# Fitting a helical minibinder to a bacterial beta-barrel

A tyrosine stands on one strand of this target, presenting an aromatic ring and a hydroxyl amid a largely hydrophobic surface with charged residues at its margins. The target is a THAP4-like heme-binding beta-barrel domain-containing protein from an unclassified Acidocella, and the binder is a 63-residue pair of helices. All structures and binding effects here are computed, not measured.

Target sequence: MKTIRNKLIYAVALSLLALPADAQDSSLFGIWRGQAMMPGAGGLDVIISIEQIFRPDGHFSSVTQSNYANGPTAGRLIGKLQEQGTYQADPNQGVLSLHVMKHTGSDKTTQPTDEYDHYHFTSPDRFIMQSLDGGPLIAFVRAQQ

Starting binder: LEEYRRRVKRLEEQVEAIELAIEIFKAMGSRKAKIFEPFARVNLGLTKAELERARRELEEAEA

Modelled complex:
Amino acid sequence: MKTIRNKLIYAVALSLLALPADAQDSSLFGIWRGQAMMPGAGGLDVIISIEQIFRPDGHFSSVTQSNYANGPTAGRLIGKLQEQGTYQADPNQGVLSLHVMKHTGSDKTTQPTDEYDHYHFTSPDRFIMQSLDGGPLIAFVRAQQ
Amino acid sequence: LEEYRRRVKRLEEQVEAIELAIEIFKAMGSRKAKIFEPFARVNLGLTKAELERARRELEEAEA
């Protein structure tokens, strides 16, 4: 029969070996800006623009905006969304998990939601991201504050 | 009078552009894109209300 001390030693050792998966691809830390144009019928396009911030403490924030890119509504704002929450990044699978806890925009704040994205660095200052649900590939460039 | 007609035509073109933008957001699978469809629908409603007002003003100017 193993003693309580031996079980405690194993638990402490396993805890020290287990890094929090939700902490940390440190390559993501900082401020990132990305934009994508989405083409439509008749040559009408919309733009999605994102600024997102990944903090070492596992929190993220973002501002997402959409505008009409061309045509008779060119430049007009469609909407703006601010989001905050936590994130986990798995660099081995290239999956970024966002737990969005706050939404601020023209609509009321809704319940927390989860988002899952593929991400892939092309350099230390550039990565490509796409939602697992589809949508555009967005190239992010590291911004400076 | 010609100003009234130009305004109506401009608003009609804007309504069509917003309807096409709504179809872009509807076709996308991502959560973020789906969030913008309601915003575009608010744009559409406001622009249609302007168009209805512009059409009424044109009818009054033509009488």

That tyrosine is the target's Tyr68. The binder's first helix lies against it and the Pro72–Thr73 loop, while the second crosses the strands toward the target's Glu83 and Glu115. Each variant is made from, and compared with, the best design so far, called the incumbent.

## 1. I24L, G29A, F36M and A40F

The predicted consequence of I24L, G29A, F36M and A40F is greatly weakened binding. In the starting design, Ile24 rests on the target's Pro39, Gly40 and Val46, and Phe36 covers Thr64 through Ser66 and Gly79. Binder Gly29 and Ala40 only graze the target. The variant has no reliable pose, so reshaped packing or crowding is a guess, and no single mutation can be blamed.

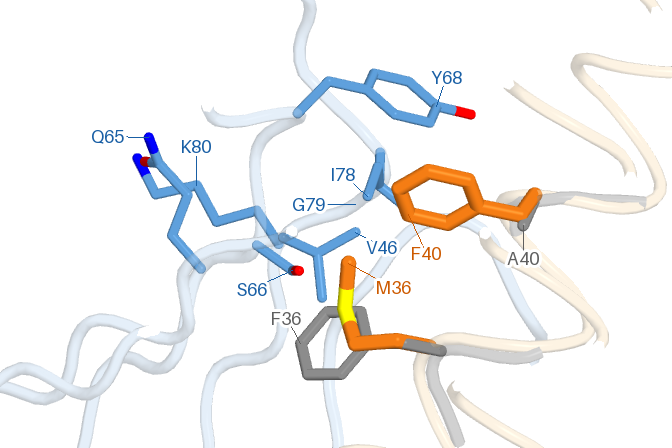
F36M and A40F overlaid on the earlier pose near target Ser66, Tyr68 and Ile78, with old side chains gray, new ones orange and target residues blue. Each close-up shows one of several predicted models, with close polar atoms joined by dashes; the description keeps to bonds found in a majority of the models.

## 2. R31H and A40L

The binder with R31H and A40L is predicted to underperform the incumbent badly. Binder Arg31 forms salt bridges with the target's Glu83 and Glu115, which a shorter, mostly neutral histidine would struggle to keep. Leucine also adds bulk near target Tyr68 and Ile78. No dependable pose emerges, and the two effects cannot be separated.

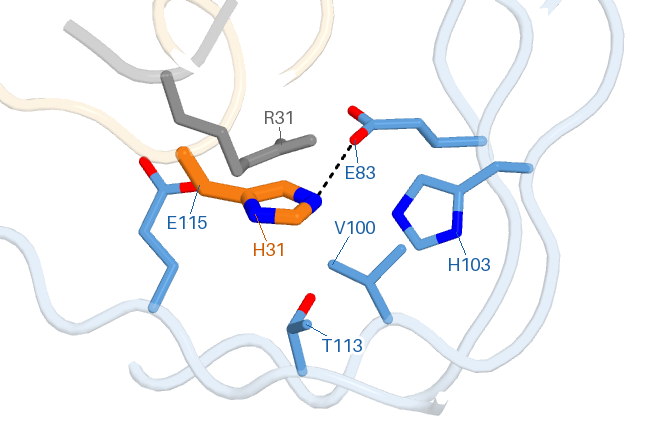
R31H with target Glu83, Thr113 and Glu115.

## 3. Q14E

The Q14E variant's predicted affinity for the target increases. Binder Gln14 packs against target Pro72 and Thr73; glutamate keeps Thr73 and forms a salt bridge with Arg76. The side chains have nearly the same shape, so the charge is the likely benefit. Farther away, binder Arg31 gains a backbone hydrogen bond to target Asp133. This variant becomes the incumbent.

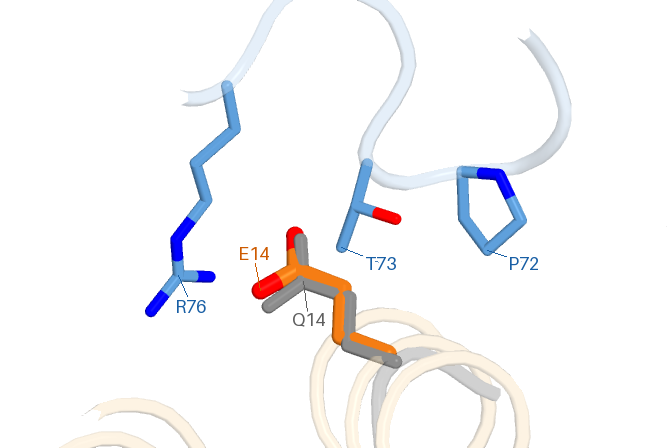
Q14E with target Pro72, Thr73 and Arg76.

## 4. R31H and I35F

The modelled interaction between the target and the R31H, I35F variant suffers severely. Histidine again replaces the arginine that pairs with target Glu83 and Glu115, and a larger ring replaces the isoleucine resting on target Leu81. The variant cannot be placed with confidence. R31H is common to this result and variant 2, which makes it a suspect, though neither isolates it.

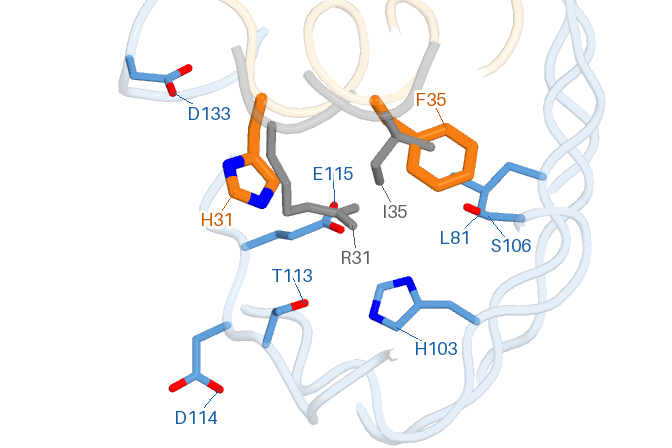
R31H and I35F with target Leu81, Thr113 and Glu115.

## 5. E14H

The computed consequence of E14H is much weaker binding. Binder Glu14 touches target Thr73 and pairs with Arg76, and histidine offers that arginine no negative charge. The loss probably contributes, but with no credible pose the contacts cannot explain why histidine does so poorly where the original neutral glutamine was tolerated.

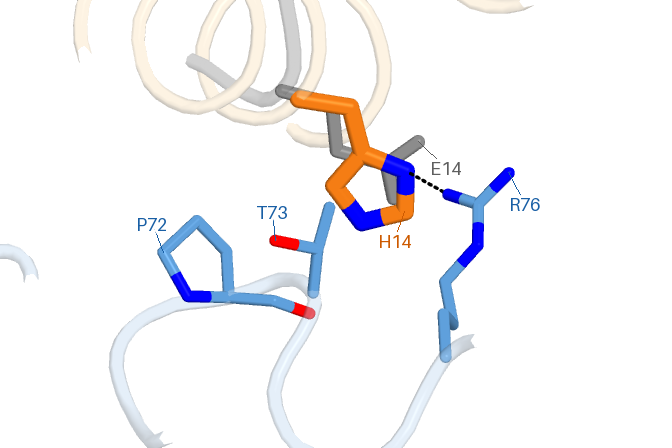
E14H with target Pro72, Thr73 and Arg76.

## 6. A21E

The binder with A21E is expected to fall far short of the incumbent. Binder Ala21 sets its methyl group against target Tyr68. The variant yields no trustworthy pose, plausibly because glutamate is too large for this spot and would bury a charge among hydrophobic residues.

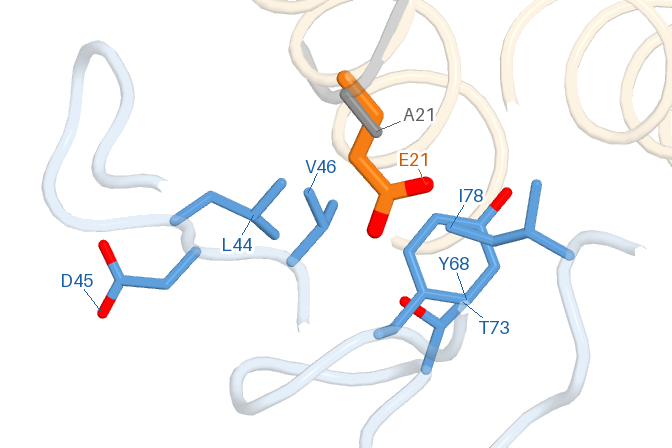
A21E overlaid on the earlier pose near target Leu44, Val46, Tyr68 and Ile78.

## 7. S30T and A33G

The S30T, A33G variant's predicted affinity rises. Ser30, in the binder's connecting loop, only brushes target Asp133 through Gly135, whereas threonine, with its extra methyl group, packs on Asp133 and Gly134. Position 33 makes no lasting contact either way. Binder Phe36 also gains target Leu81, while Arg31 loses its backbone hydrogen bond. A snugger loop may help, but the credit belongs to the pair, and both are carried forward.

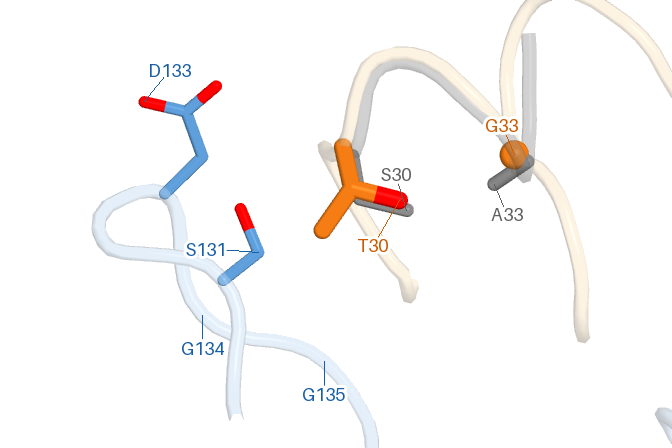
S30T and A33G with target Asp133, Gly134 and Gly135.

## 8. K32W

The target's interaction with the K32W variant is predicted to suffer. Binder Lys32 touches target Thr64 and pairs with Glu115. Tryptophan gives up the salt bridge and spreads over Ile48, Ile50, Thr64 and Pro136. Meanwhile, binder Ile24 and Phe25 lose target Met38, and Phe36 loses Leu81. The big ring seems to win its own contacts at the expense of established packing.

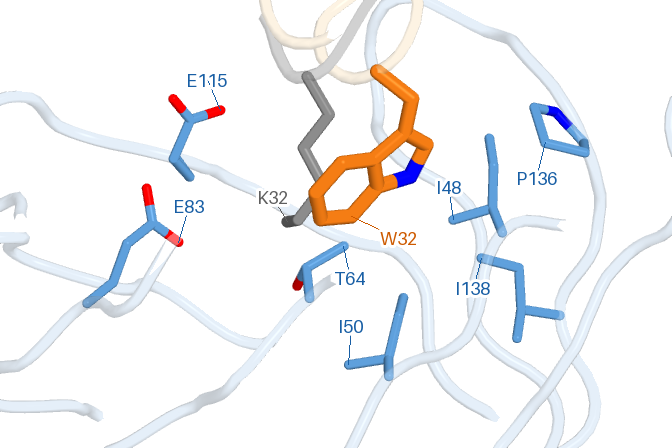
K32W with target Ile48, Ile50, Thr64, Glu115 and Pro136.

## 9. R31E

The modelled consequence of R31E is weakened binding. Arginine's salt bridges to target Glu83 and Glu115 disappear, and the new glutamate hardly reaches the surface, as expected of an acid facing acids. Binder Lys32 picks up Glu83, perhaps softening the cost. Since even charge reversal keeps a pose, lost charge alone probably does not explain variants 2 and 4.

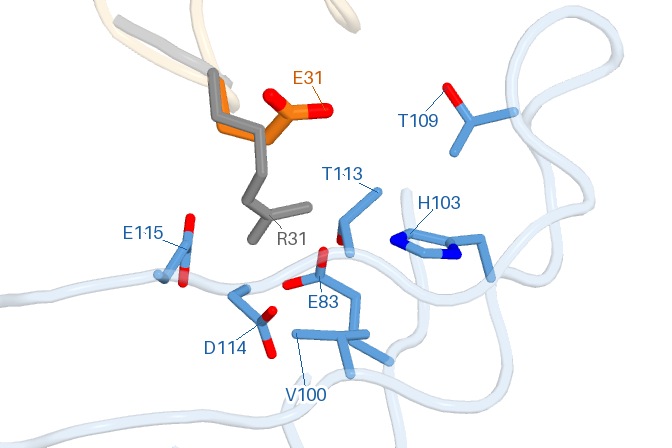
R31E with target Glu83, Thr109, Thr113 and Glu115.

## 10. E14V

The binder with E14V is predicted to trail the incumbent by a wide margin. Valine keeps glutamate's contact with target Thr73 but cannot pair with Arg76. Binder Ile18 also loses target Tyr68, and Phe36 loses Leu81. The missing charge is a likely cause, and valine's branched side chain, which suits helices poorly, may add to it.

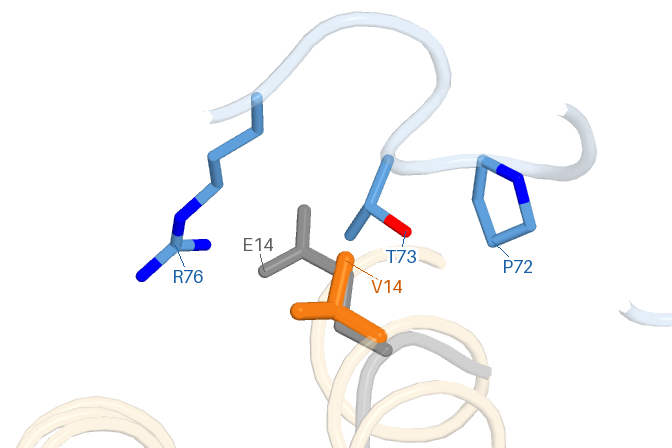
E14V with target Pro72, Thr73 and Arg76.

## 11. A17R

The A17R variant's computed affinity decreases sharply. Alanine and arginine both touch target Pro72, so the explanation may lie with the neighbours. Binder Glu14 loses target Thr73, Ile18 loses Tyr68, and Phe25 trades Met38 for Ser66. A long side chain here probably shifts the first helix off its seat.

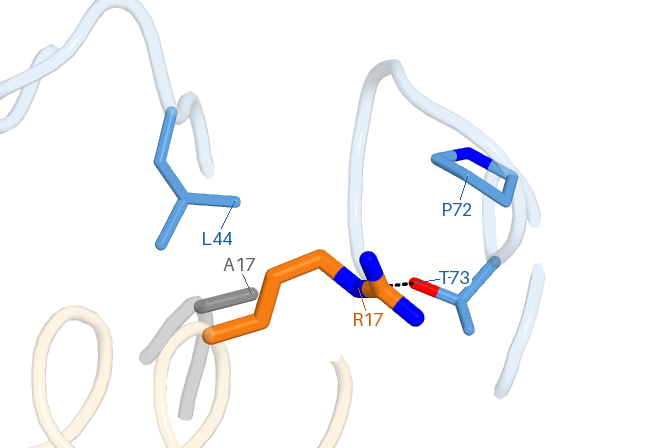
A17R with target Leu44, Pro72 and Thr73.

## 12. E13N, F25E, M28L and K32R

With E13N, F25E, M28L and K32R, the predicted interaction suffers heavily, and no convincing pose remains. In the incumbent, Glu13 touches target Pro72, Phe25 covers Met38, Val46 and Ile78, Met28 meets Met38, Ile48 and Pro136, and Lys32 pairs with Glu115. Putting a charge into Phe25's hydrophobic patch is the most suspicious change chemically, but it is not tested alone.

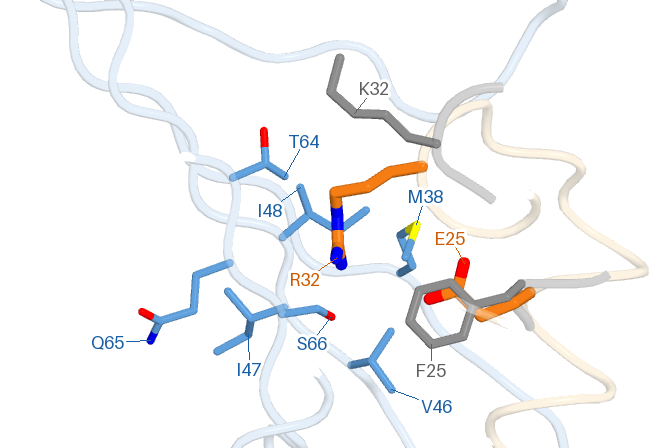
K32R and F25E overlaid on the earlier pose near target Met38, Val46, Ile48 and Thr64.

## 13. E3P, E19K, N43E and K48E

The predicted consequence of E3P, E19K, N43E and K48E is strengthened binding. Binder Asn43 by now only skims the target. Glutamate packs against target Tyr68, hydrogen-bonds to it and forms a salt bridge with Arg76. The other mutated positions have no persistent target contact before or after. N43E is thus the natural explanation, though indirect effects of the others remain possible. All four enter the incumbent.

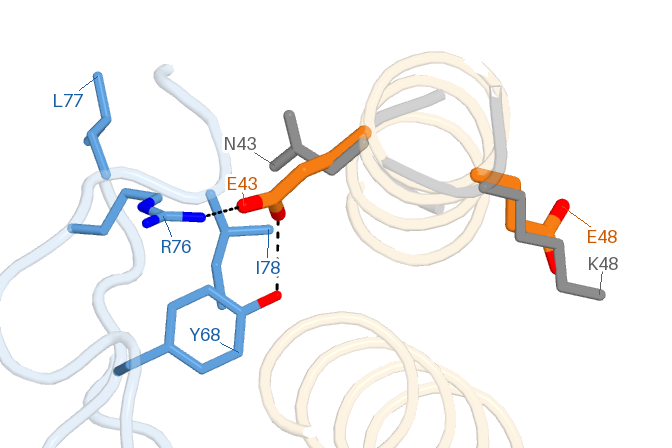
N43E and K48E with target Tyr68, Arg76 and Ile78.

## 14. E14Q

The binder with E14Q is expected to underperform the incumbent. Restoring glutamine keeps the contact with target Thr73 but removes this position's salt bridge to Arg76, and binder Ile24 loses target Leu44. This reversal of variant 3 suggests that the charge still matters even with binder Glu43 present.

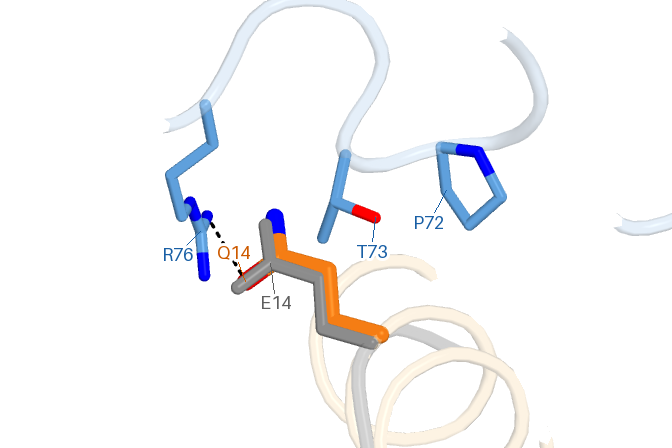
E14Q with target Pro72, Thr73 and Arg76.

## 15. P38E

The P38E variant's modelled affinity increases. Binder Pro38 has no regular partner, while glutamate forms a salt bridge with target Lys108. Removing a proline may also relax the second helix. Binder Met28 gains a backbone-to-backbone hydrogen bond with target Gly135, and Phe39 reaches Lys80. Binder Lys32 loses its contacts, including Glu115, so that pairing appears dispensable. The mutation is kept.

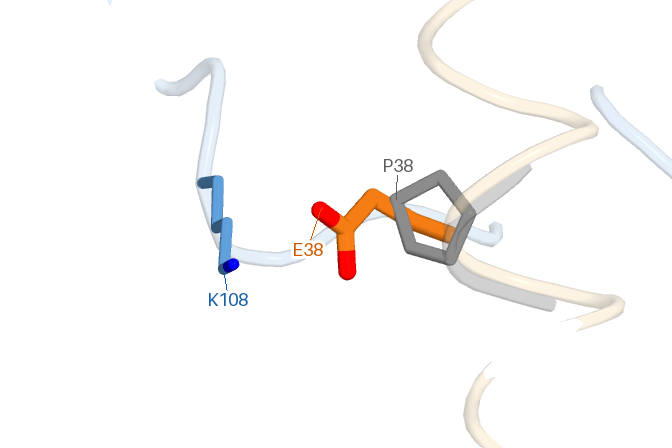
P38E with target Lys108.

## 16. E14M, R31F, F39I and A40L

The computed interaction with the E14M, R31F, F39I and A40L variant suffers. Met14 cannot pair with target Arg76, and Phe31 exchanges arginine's salt bridges for packing on His103, Thr109 and Thr113. Ile39 scarcely touches the target strand that phenylalanine covered, although Leu40 now packs on target Ile78. The new hydrophobic contacts apparently do not repay the losses, but individual costs are unresolved.

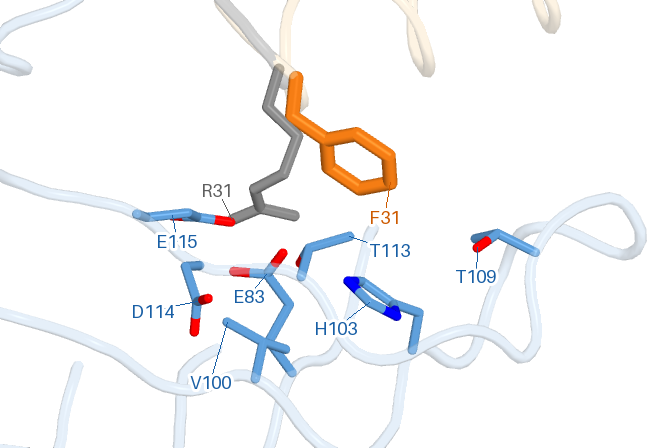
R31F with target Glu83, His103, Thr109, Thr113 and Glu115.

## What this target wants from a binder

The best design overall is variant 15, which carries E3P, Q14E, E19K, S30T, A33G, P38E, N43E and K48E. It is predicted to bind far better than the starting design, with a confidently modelled interface.

Final binder: LEPYRRRVKRLEEEVEAIKLAIEIFKAMGTRKGKIFEEFARVELGLTEAELERARRELEEAEA

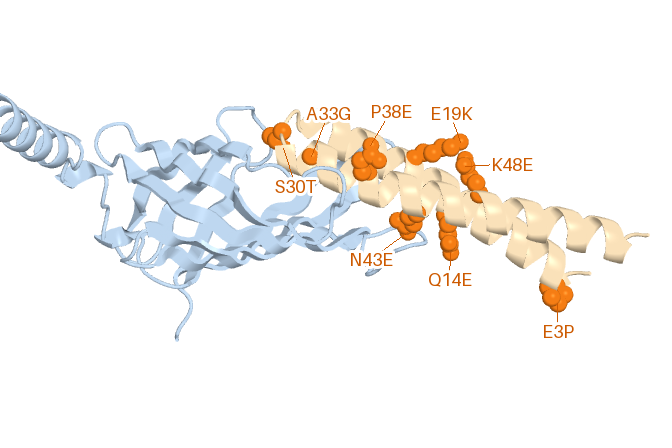
The final complex, with the target pale blue, the binder pale orange and side chains that differ from the start as orange spheres.

The predictions favor a hydrophobic centre ringed by complementary charges. Binder Leu20, Ile24, Phe25 and Met28 cover the target patch around Met38, Leu44 and Val46, while Ile35, Phe36 and Phe39 lie on the strands around Ser66, Ile78 and Leu81. These residues carry the modelled packing, although none is varied alone. Binder positions 17 and 21, facing target Pro72 and Tyr68, do best as small alanines among the residues tried.

At the rim, the predictions favor glutamate at binder position 14 for target Arg76, glutamate at 38 for Lys108, and arginine at 31 for Glu83 and Glu115. Glu43, beside target Tyr68 and Arg76, and Thr30, against the Asp133 loop, also appear helpful, though each arrives with other mutations.

The predictions argue against long charged side chains at binder positions 17 and 21, an acid at 31, tryptophan at 32 and giving up the negative charge at 14. New contacts seem worthwhile when the surrounding packing largely survives them.